Scientist: One histidine stands out at this site, in a Cys-Pro-Leu-His loop of the target, a Rieske 2Fe-2S domain-containing protein from a Flavobacteriales bacterium. The binder is an antibody Fv, numbered sequentially along each chain.

The target sequence is MKFVNKIEWVQVYLALEAAERRIPLNGSEEVRIGARSFCMTRTPDGIFALGPKCPHQGFRLAGGKCEDGMLVCPLHRFAFDVKTGKGHGMHLDTFPVEIREDGVYVGVEKTVWEW

The starting Fv is VH: QVQLKESGPGLVAPSQSLSITCTVSGFSLTDYLVHWVRQPPGKGLEWLGIIAPLGFERYDSALMSRLSISKDNSKSQVFLKMNSLQSTDTAMYYCASDYYDGGIRLLYWGQGTLVTVSA VL: DVLMTQTPLSLPVSLGDQASISCRSSQILEDEDGDTDLEWYLQKPGQSPKLLIYKVSNRASGVPDRFSGSGSGTDFTLKISGVEAEDLGVYYCFQSFLLPYTFGGGTQLEIK

The two are predicted to dock like this:
């Protein structure tokens, strides 16, 4: 018996075009699926998924702008790399994004107990 | 001592624009969030929007095409503008504020200013 | 958008009674850390609203102990033990978790 890591894929948009209508270029929005929230960002390099709260004081990041691939917190201008989540000695969670025929998915790592 | 005071036009004709100024004292607009809330006569409170210390703004979904919030930190003033007024925009208008410490609260309120939209 | 539904719309009481006001949200208000951004405000006649309770159950400074908040998920309650004349007015719940922030429709506490 052991703990193993699996990726659960959660659909966050019904199509790439829907994501592009909702997320401004160099902008962000919050998507909530059940109890999970993601800060979805859009840059010229693509669509990225980050944790919803700034590590500094927990202000929700959605509505922040992306500047040079960095998501900027609306409250205090702490900025986090959209690909790595790193910035200012702090770390914001990142999640893999897949563009599929039937929508846009975010991968969430789960640790499960296997018998 | 924290204080907020709204100043508005009182009476406005339909289809015109509304401008209200919230003048604050006892805190800096570089540190506090400011909300706008309205209340039609005899009805409940309606949240209109927020402006954050760095100028981030968000609005009620139904009104966002007609609303604009801005501020002048050096004058300690926050501005609400609403276009294309209708009689249903008649309300008491409030500004409210607090600093962010891990949660949003409407701790400090102005006294409100009544705006009547009538021909 | 999050819809906030309050019941009852009007609550007649005698002084000294316990009062209970319900607020239900259309979405779960609990965040990733277990915090819930749900507040209660009182508006007395002719006055601006005043904060009573924040984060479900925390009393704002100067709010008497007879006010208590509880609840989780989508269901929240404000209780007033031993209603006093100064408690009369309209009570609003407010969610400040998901933009746009939204008030409940209000509950008028009034004397029978």
């Amino acid at each position: 018996m052991k703990f193993v890591n699996k990726i659960e894929w959660v659909q966050v948009y019904l199509a790439l075009e829907a994501a592009e209508r909702r997320i401004p270029l160099n902008g962000s929005e919050e998507v909530r699926i059940g109890a999970r929230s993601f800060c979805m960002t859009r840059t010229p390099d693509g669509i990225f998924a980050l944790g919803p709260k700034c590590p500094h004081q927990g202000f929700r990041l959605a509505g922040g702008k992306c500047e040079d691939g960095m998501l900027v917190c609306p409250l205090h201008r702490f900025a986090f790399d959209v690909k790595t989540g790193k910035g200012h000695g702090m770390h914001l969670d990142t999640f893999p994004v897949e563009i599929r025929e039937d929508g846009v998915y975010v991968g969430v790592e789960k640790t499960v107990w296997e018998w | 001592q924290v204080q907020l005071k709204e100043s508005g036009p009182g009476l406005v004709a339909p289809s015109q624009s509304l401008s209200i100024t919230c003048t604050v004292s006892g805190f800096s607009l570089t540190d506090y969030l400011v909300h706008w809330v309205r209340q039609p006569p005899g009805k409940g409170l309606e949240w209109l929007g927020i402006i954050a210390p760095l100028g981030f703004e968000r609005y009620d979904s139904a009104l966002m095409s007609r609303l604009s919030i801005s501020k002048d930190n050096s004058k300690s003033q926050v501005f609400l503008k609403m276009n294309s007024l209708q009689s249903t925009d008649t309300a008491m208008y409030y500004c409210a504020s607090d600093y962010y410490d891990g949660g949003i609260r409407l701790l400090y309120w102005g006294q409100g200013t009544l705006v009547t939209v009538s021909a | 958008d999050v819809l906030m539904t309050q019941t009852p719309l009007s609550l007649p009481v005698s002084l000294g009674d316990q009062a209970s006001i319900s607020c239900r949200s259309s979405q779960i208000l609990e965040d990733e850390d277990g915090d819930t951004d749900l507040e209660w405000y009182l508006q007395k006649p002719g006055q601006s609203p005043k904060l009573l309770i924040y984060k479900v159950s925390n009393r704002a400074s100067g709010v008497p102990d007879r006010f208590s908040g509880s609840g989780s998920g989508t269901d929240f309650t404000l209780k007033i033990s031993g209603v006093e004349a100064e408690d009369l007015g309209v009570y609003y719940c407010f969610q400040s978790f998901l933009l746009p922030y939204t008030f409940g429709g209000g509950t008028q506490l009034e004397i029978k």

How do they meet?

Colleague: The heavy chain covers that histidine, target His76, along with Pro74, Leu75, Gly63 and the loop from Gln57 to Phe59. The light chain faces target Arg32, Lys53 and Arg60. All the structures and binding effects here are computed, not measured.

Scientist: With that design as the reference, what do heavy Pro53Leu and heavy Ile104Ser do?

Colleague: Predicted affinity decreases. Pro53, in CDR-H2, rests against target Leu75, while Ile104, in CDR-H3, only grazes target Phe59. The mutant has no reliable pose, so its contacts are unknown. Losing proline's rigidity might unsettle the loop, but either substitution could be responsible.

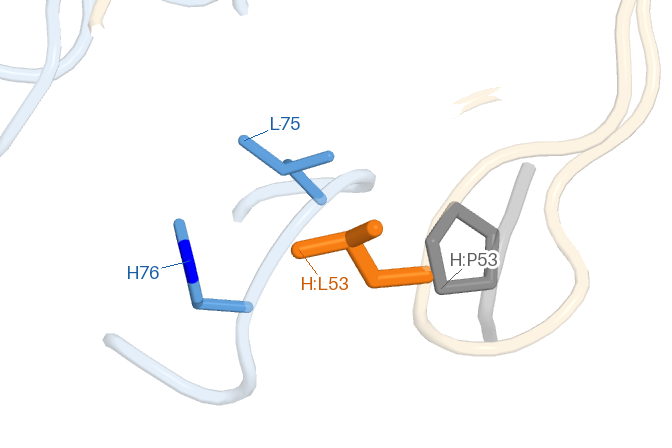
Heavy Pro53Leu near target Leu75 and His76, with the old side chain gray, the new one orange and target residues blue. Only one of the repeated predictions is pictured each time, with dashes for its possible hydrogen bonds; the discussion ignores those that don't recur across predictions.

Scientist: And heavy Leu33Asn with light Phe97Tyr?

Colleague: That mutant is inferior by the score. Leu33, in CDR-H1, brushes target Leu75, and Phe97, in CDR-L3, lies against target Arg32 and Arg60. The new placement is uncertain. Asparagine may be too polar beside a leucine, though the pairing leaves that open.

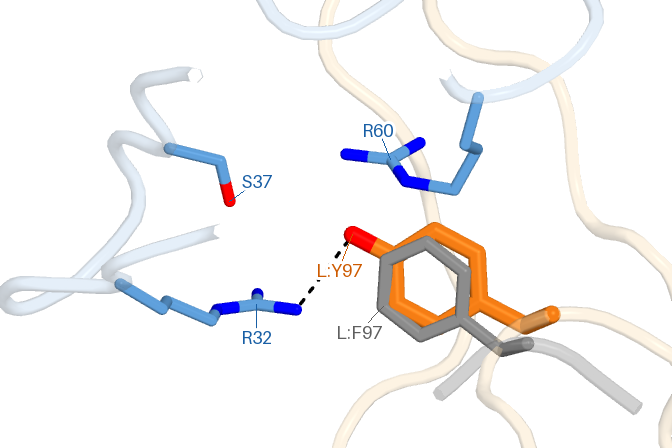
Light Phe97Tyr with target Arg32, Ser37 and Arg60.

Scientist: What about heavy Tyr100Arg plus light Asp33Asn?

Colleague: Predicted affinity decreases sharply, and the pose becomes unreliable. Tyr100, in CDR-H3, packs against target Gln57, Phe59 and Leu75 and hydrogen-bonds to the backbone of Gly58 and Phe59. Asp33, in CDR-L1, forms a salt bridge with target Lys53. Removing both the ring and the negative charge plausibly weakens two separate anchors.

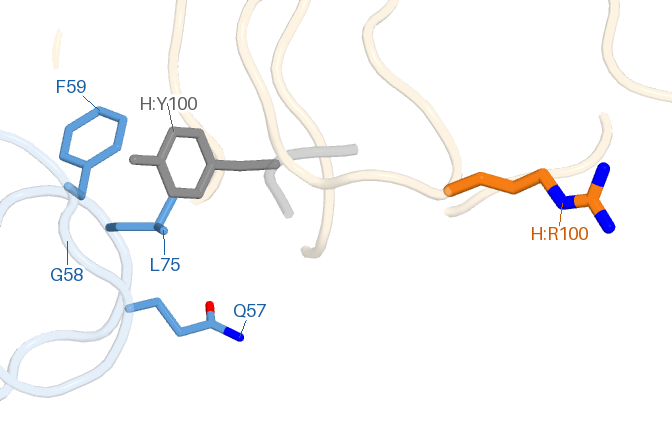
Heavy Tyr100Arg, laid onto the reference pose, with target Gln57, Gly58, Phe59 and Leu75.

Scientist: How does heavy Gly102Asn fare with light Phe97Glu?

Colleague: It is inferior by the score. Gly102, in CDR-H3, hardly reaches target Gln57. Glutamate might seem suited to the target arginines beside light 97, but it gives up the flat ring they lie against. Without a trustworthy pose, that explanation is tentative.

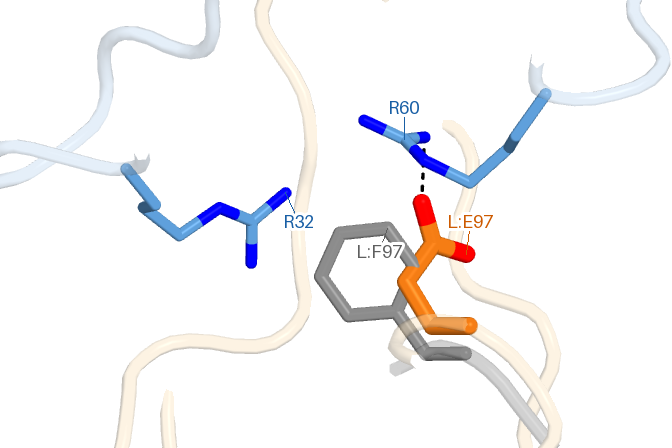
Light Phe97Glu with target Arg32 and Arg60.

Scientist: Take heavy Gly102Asp with light Leu98Tyr.

Colleague: Predicted affinity decreases. Leu98, in CDR-L3, sits just within reach of target Glu30. Both positions have marginal contact and both grow larger, which may crowd their loops, but no dependable structure emerges to show it.

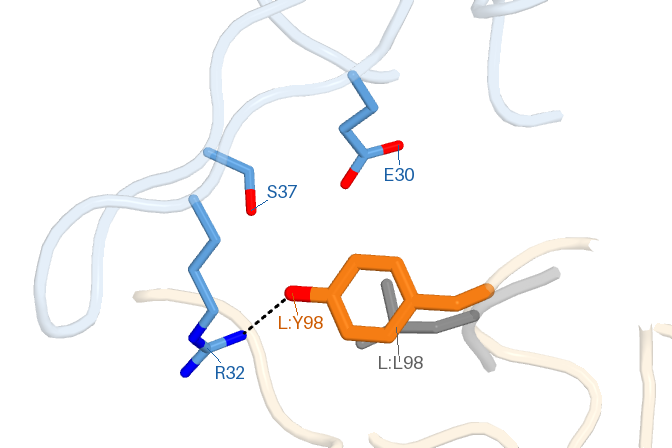
Light Leu98Tyr with target Glu30, Arg32 and Ser37.

Scientist: What happens with light Asp33Leu and light Leu98Ile?

Colleague: By the score, the mutant is inferior, and its pose is unresolved. Leucine cannot keep the salt bridge to target Lys53, a likelier cost than the altered branching at 98, although the two are not separated.

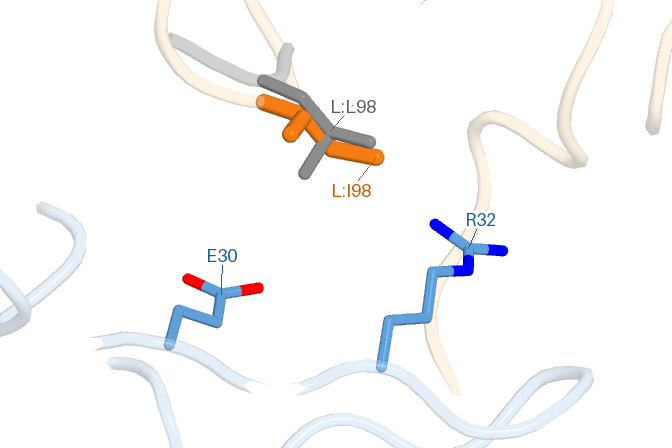
Light Leu98Ile with target Glu30 and Arg32.

Scientist: And light Asp33Glu with light Leu98Arg?

Colleague: Predicted affinity decreases here too. Glutamate keeps the charge facing target Lys53, and arginine could in principle pair with target Glu30, yet no convincing complex forms. The extra length may not fit, or arginine may be repelled by nearby target Arg32.

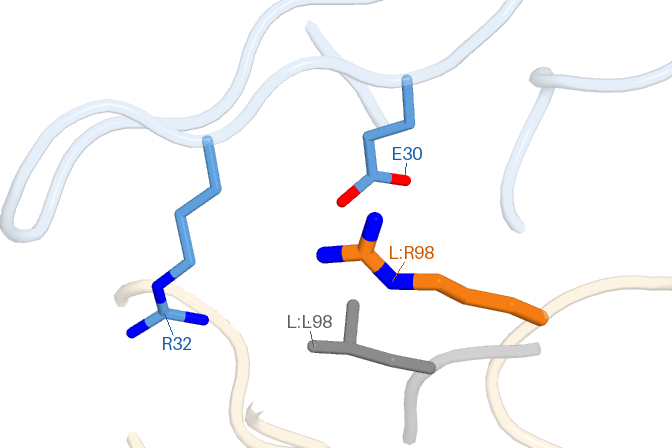
Light Leu98Arg with target Glu30 and Arg32.

Scientist: What does light Leu98Phe do alone?

Colleague: It is inferior by the score, with an uncertain pose. This time position 98 is responsible. Leucine's faint contact with target Glu30 explains little, but the spot may be unsuited to a rigid ring.

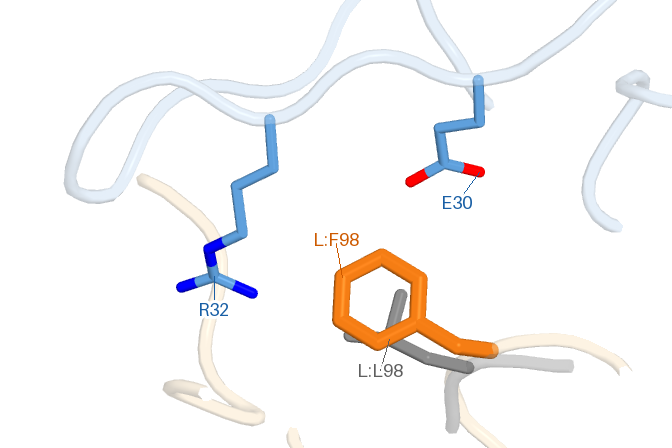
Light Leu98Phe with target Glu30 and Arg32.

Scientist: And heavy Arg58Thr alone?

Colleague: Predicted affinity decreases. Arg58, in CDR-H2, lies over target Gly63 and hydrogen-bonds to its backbone. The mutant cannot be placed reliably, but threonine is probably too short to cover that glycine.

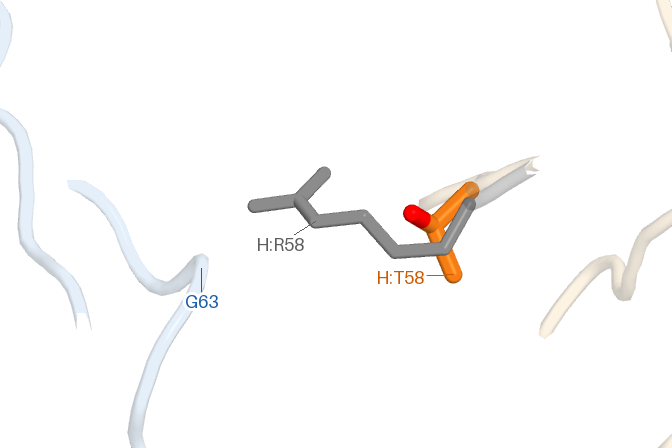
Heavy Arg58Thr, laid onto the reference pose, with target Gly63.

Scientist: How about heavy Arg58Phe with light Phe97Tyr?

Colleague: Predicted affinity increases greatly, and this mutant becomes the reference. Phe58 covers target Gly63 without the hydrogen bond; glycine leaves its backbone exposed, which should suit a flat ring. Tyr97 still packs against target Arg60 and now hydrogen-bonds to both Arg32 and Arg60. Light Ile28 gains contact with Arg32, while heavy Leu54 leaves target Leu75 and light Glu32 loses its hydrogen bond to target Ser37. Tyr97 also appeared in an inferior mutant, so its partner substitution evidently matters, and neither gets sole credit.

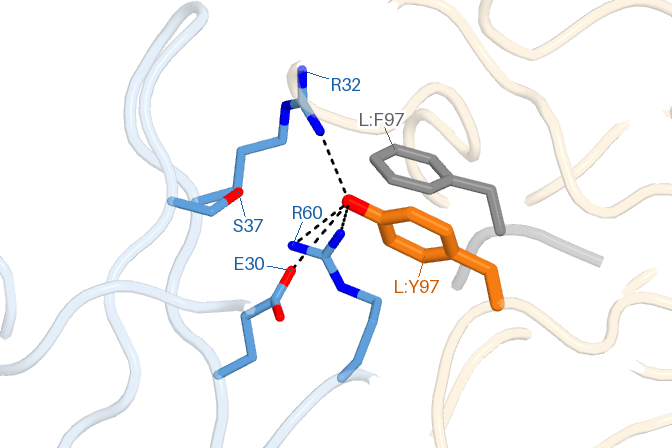
Light Phe97Tyr with target Glu30, Arg32, Ser37 and Arg60.

Scientist: What does light Leu98Tyr do on this reference?

Colleague: It is inferior by the score. Tyrosine packs against target Glu30, as leucine now does, but light Glu32 loses its salt bridge to target Arg60, and light Tyr97 its hydrogen bond to target Arg32. The larger side chain seems to disturb its neighbours.

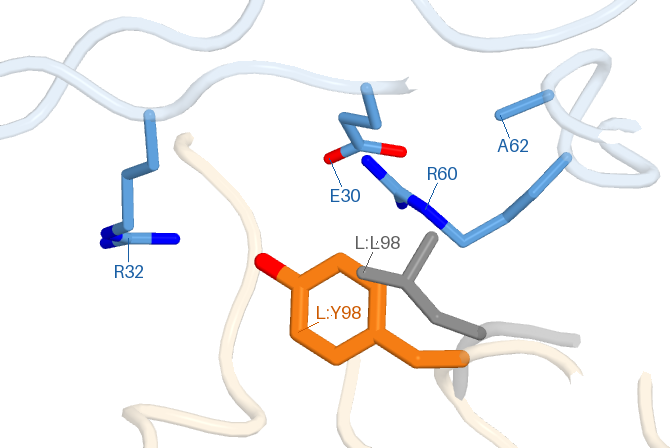
Light Leu98Tyr with target Glu30, Arg32, Arg60 and Ala62.

Scientist: And light Ile28Asp?

Colleague: Predicted affinity increases, so Asp28 is carried forward. Isoleucine at this CDR-L1 position only leans on target Arg32. Aspartate keeps that packing and adds a salt bridge and a backbone hydrogen bond. As the only substitution, it earns the credit, most likely through charge pairing.

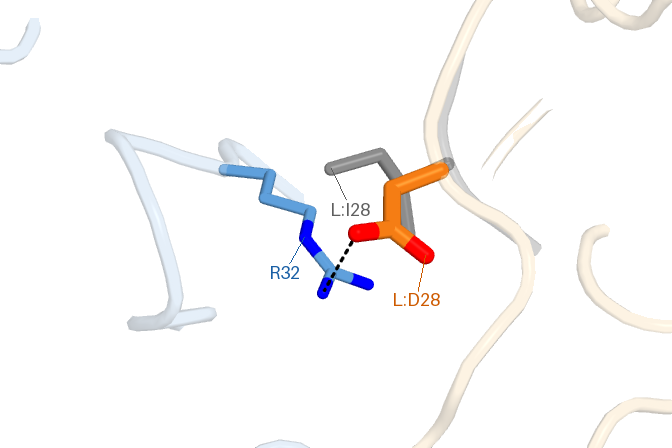
Light Ile28Asp with target Arg32.

Scientist: What comes of heavy Leu33Tyr with light Asp33Lys?

Colleague: The mutant is far inferior by the score and has no credible pose. Lysine puts a positive charge where aspartate pairs with target Lys53, so repulsion is plausible. Tyrosine may also be too bulky where heavy Leu33 now packs against target Leu75.

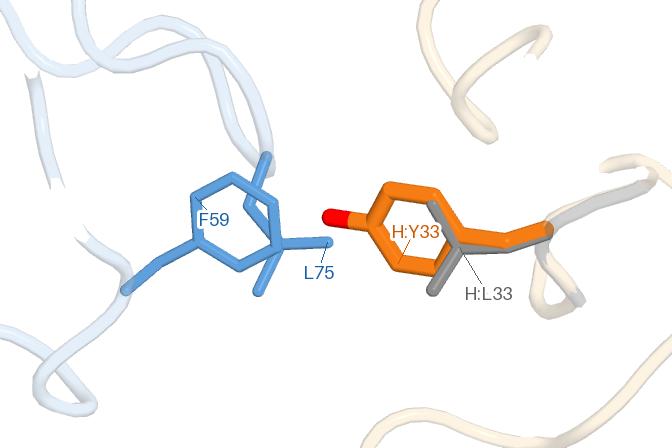
Heavy Leu33Tyr, laid onto the reference pose, with target Phe59 and Leu75.

Scientist: And heavy Leu54Tyr with heavy Tyr100Phe?

Colleague: That one is superior by the score and becomes the reference. Tyr54, in CDR-H2, meets target His76 and Arg77 as leucine did, perhaps with a broader face. Phe100 keeps target Gln57, Phe59 and Leu75 and adds packing on Gly58. Tyr100's backbone hydrogen bonds were already absent from the previous reference, so its hydroxyl looks dispensable. Either substitution could supply the gain.

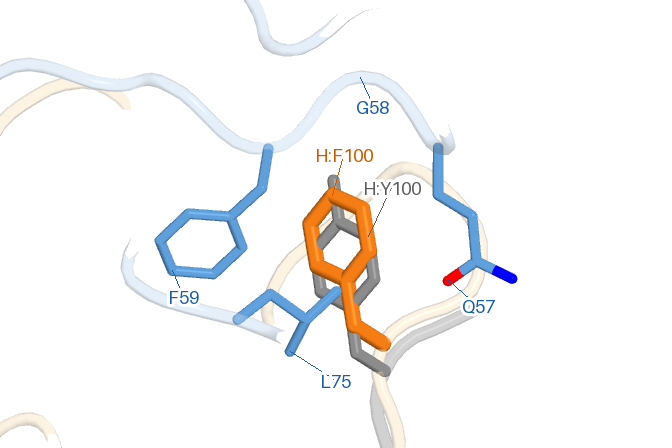
Heavy Tyr100Phe with target Gln57, Gly58, Phe59 and Leu75.

Scientist: What about light Asp28Asn with light Tyr101Arg?

Colleague: Predicted affinity decreases. Asn28 still touches target Arg32, but the salt bridge and backbone hydrogen bond disappear. Position 101, in CDR-L3, only skims target Phe59 with either side chain. That points to the lost charge, though Arg101 may contribute.

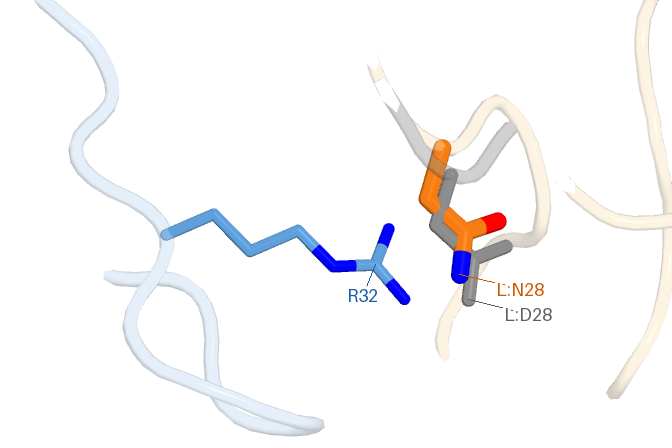
Light Asp28Asn with target Arg32.

Scientist: How do heavy Tyr54Gln and light Tyr97Thr compare?

Colleague: The mutant is far inferior by the score. Gln54 retains contact with target His76 and Arg77. Thr97, however, scarcely reaches target Arg32 and Arg60, whereas Tyr97 hydrogen-bonds to both and to target Glu30. Light Asp28 also loses its packing and salt bridge with Arg32. The visible damage centres on 97, suggesting that a hydroxyl needs the ring's reach.

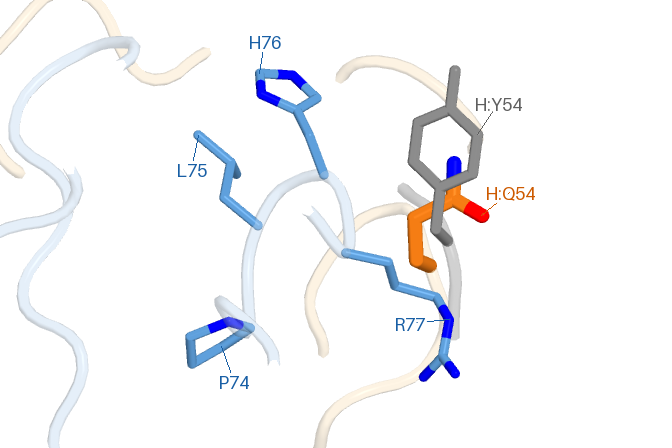
Heavy Tyr54Gln with target Pro74, Leu75, His76 and Arg77.

Scientist: And heavy Tyr54Leu with heavy Phe56Leu?

Colleague: Predicted affinity decreases steeply, and the pose is no longer dependable. CDR-H2 loses the ring against target His76 and Arg77 and the ring against target Gly63 and Pro74. Earlier references tolerate Leu54, so I suspect Phe56Leu, or the two losses together.

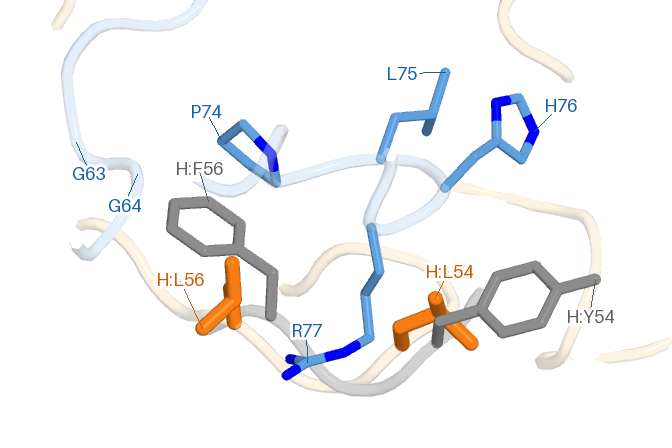
Heavy Phe56Leu and Tyr54Leu with target Gly63, Gly64, Pro74, Leu75, His76 and Arg77.

Scientist: Which design is best overall?

Colleague: The one carrying heavy Leu54Tyr, Arg58Phe and Tyr100Phe with light Ile28Asp and Phe97Tyr. It is far superior to the start by the score, and its interface is confidently predicted.

Its sequence is VH: QVQLKESGPGLVAPSQSLSITCTVSGFSLTDYLVHWVRQPPGKGLEWLGIIAPYGFEFYDSALMSRLSISKDNSKSQVFLKMNSLQSTDTAMYYCASDYFDGGIRLLYWGQGTLVTVSA VL: DVLMTQTPLSLPVSLGDQASISCRSSQDLEDEDGDTDLEWYLQKPGQSPKLLIYKVSNRASGVPDRFSGSGSGTDFTLKISGVEAEDLGVYYCFQSYLLPYTFGGGTQLEIK

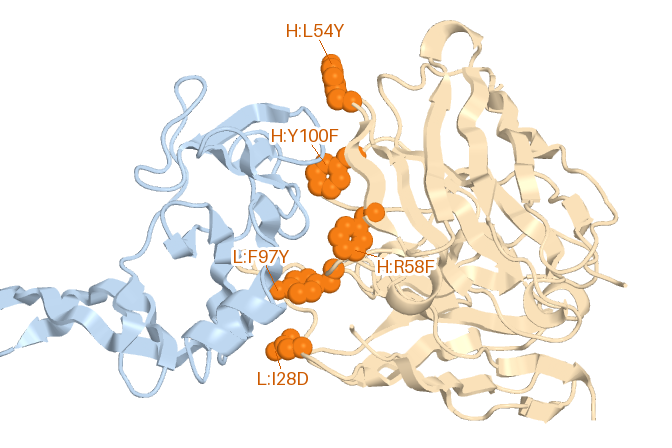
The whole final complex, with the target pale blue, the binder pale orange and side chains that differ from the start as orange spheres.

Scientist: So what does this target want from a binder?

Colleague: On the heavy chain, the predictions favor aromatic rings: Tyr54 against target His76 and Arg77, Phe56 and Phe58 over Gly63, and Phe100 across Gln57 to Phe59 and Leu75. Heavy Leu33 and Pro53 complete the nonpolar cover on Leu75.

On the light chain, they favor acids facing the target's positive charges: Asp28 for Arg32, Asp31 and Asp33 for Lys53, and Glu32 for Arg60. Light Tyr97 links target Glu30, Arg32 and Arg60, with leucine kept beside it at 98.

They disfavor rings at light 98 and threonine at heavy 58. Less certainly, because the substitutions come in pairs, they argue against neutralizing or reversing light Asp28 and Asp33, or giving up the rings at heavy 56, heavy 100 and light 97.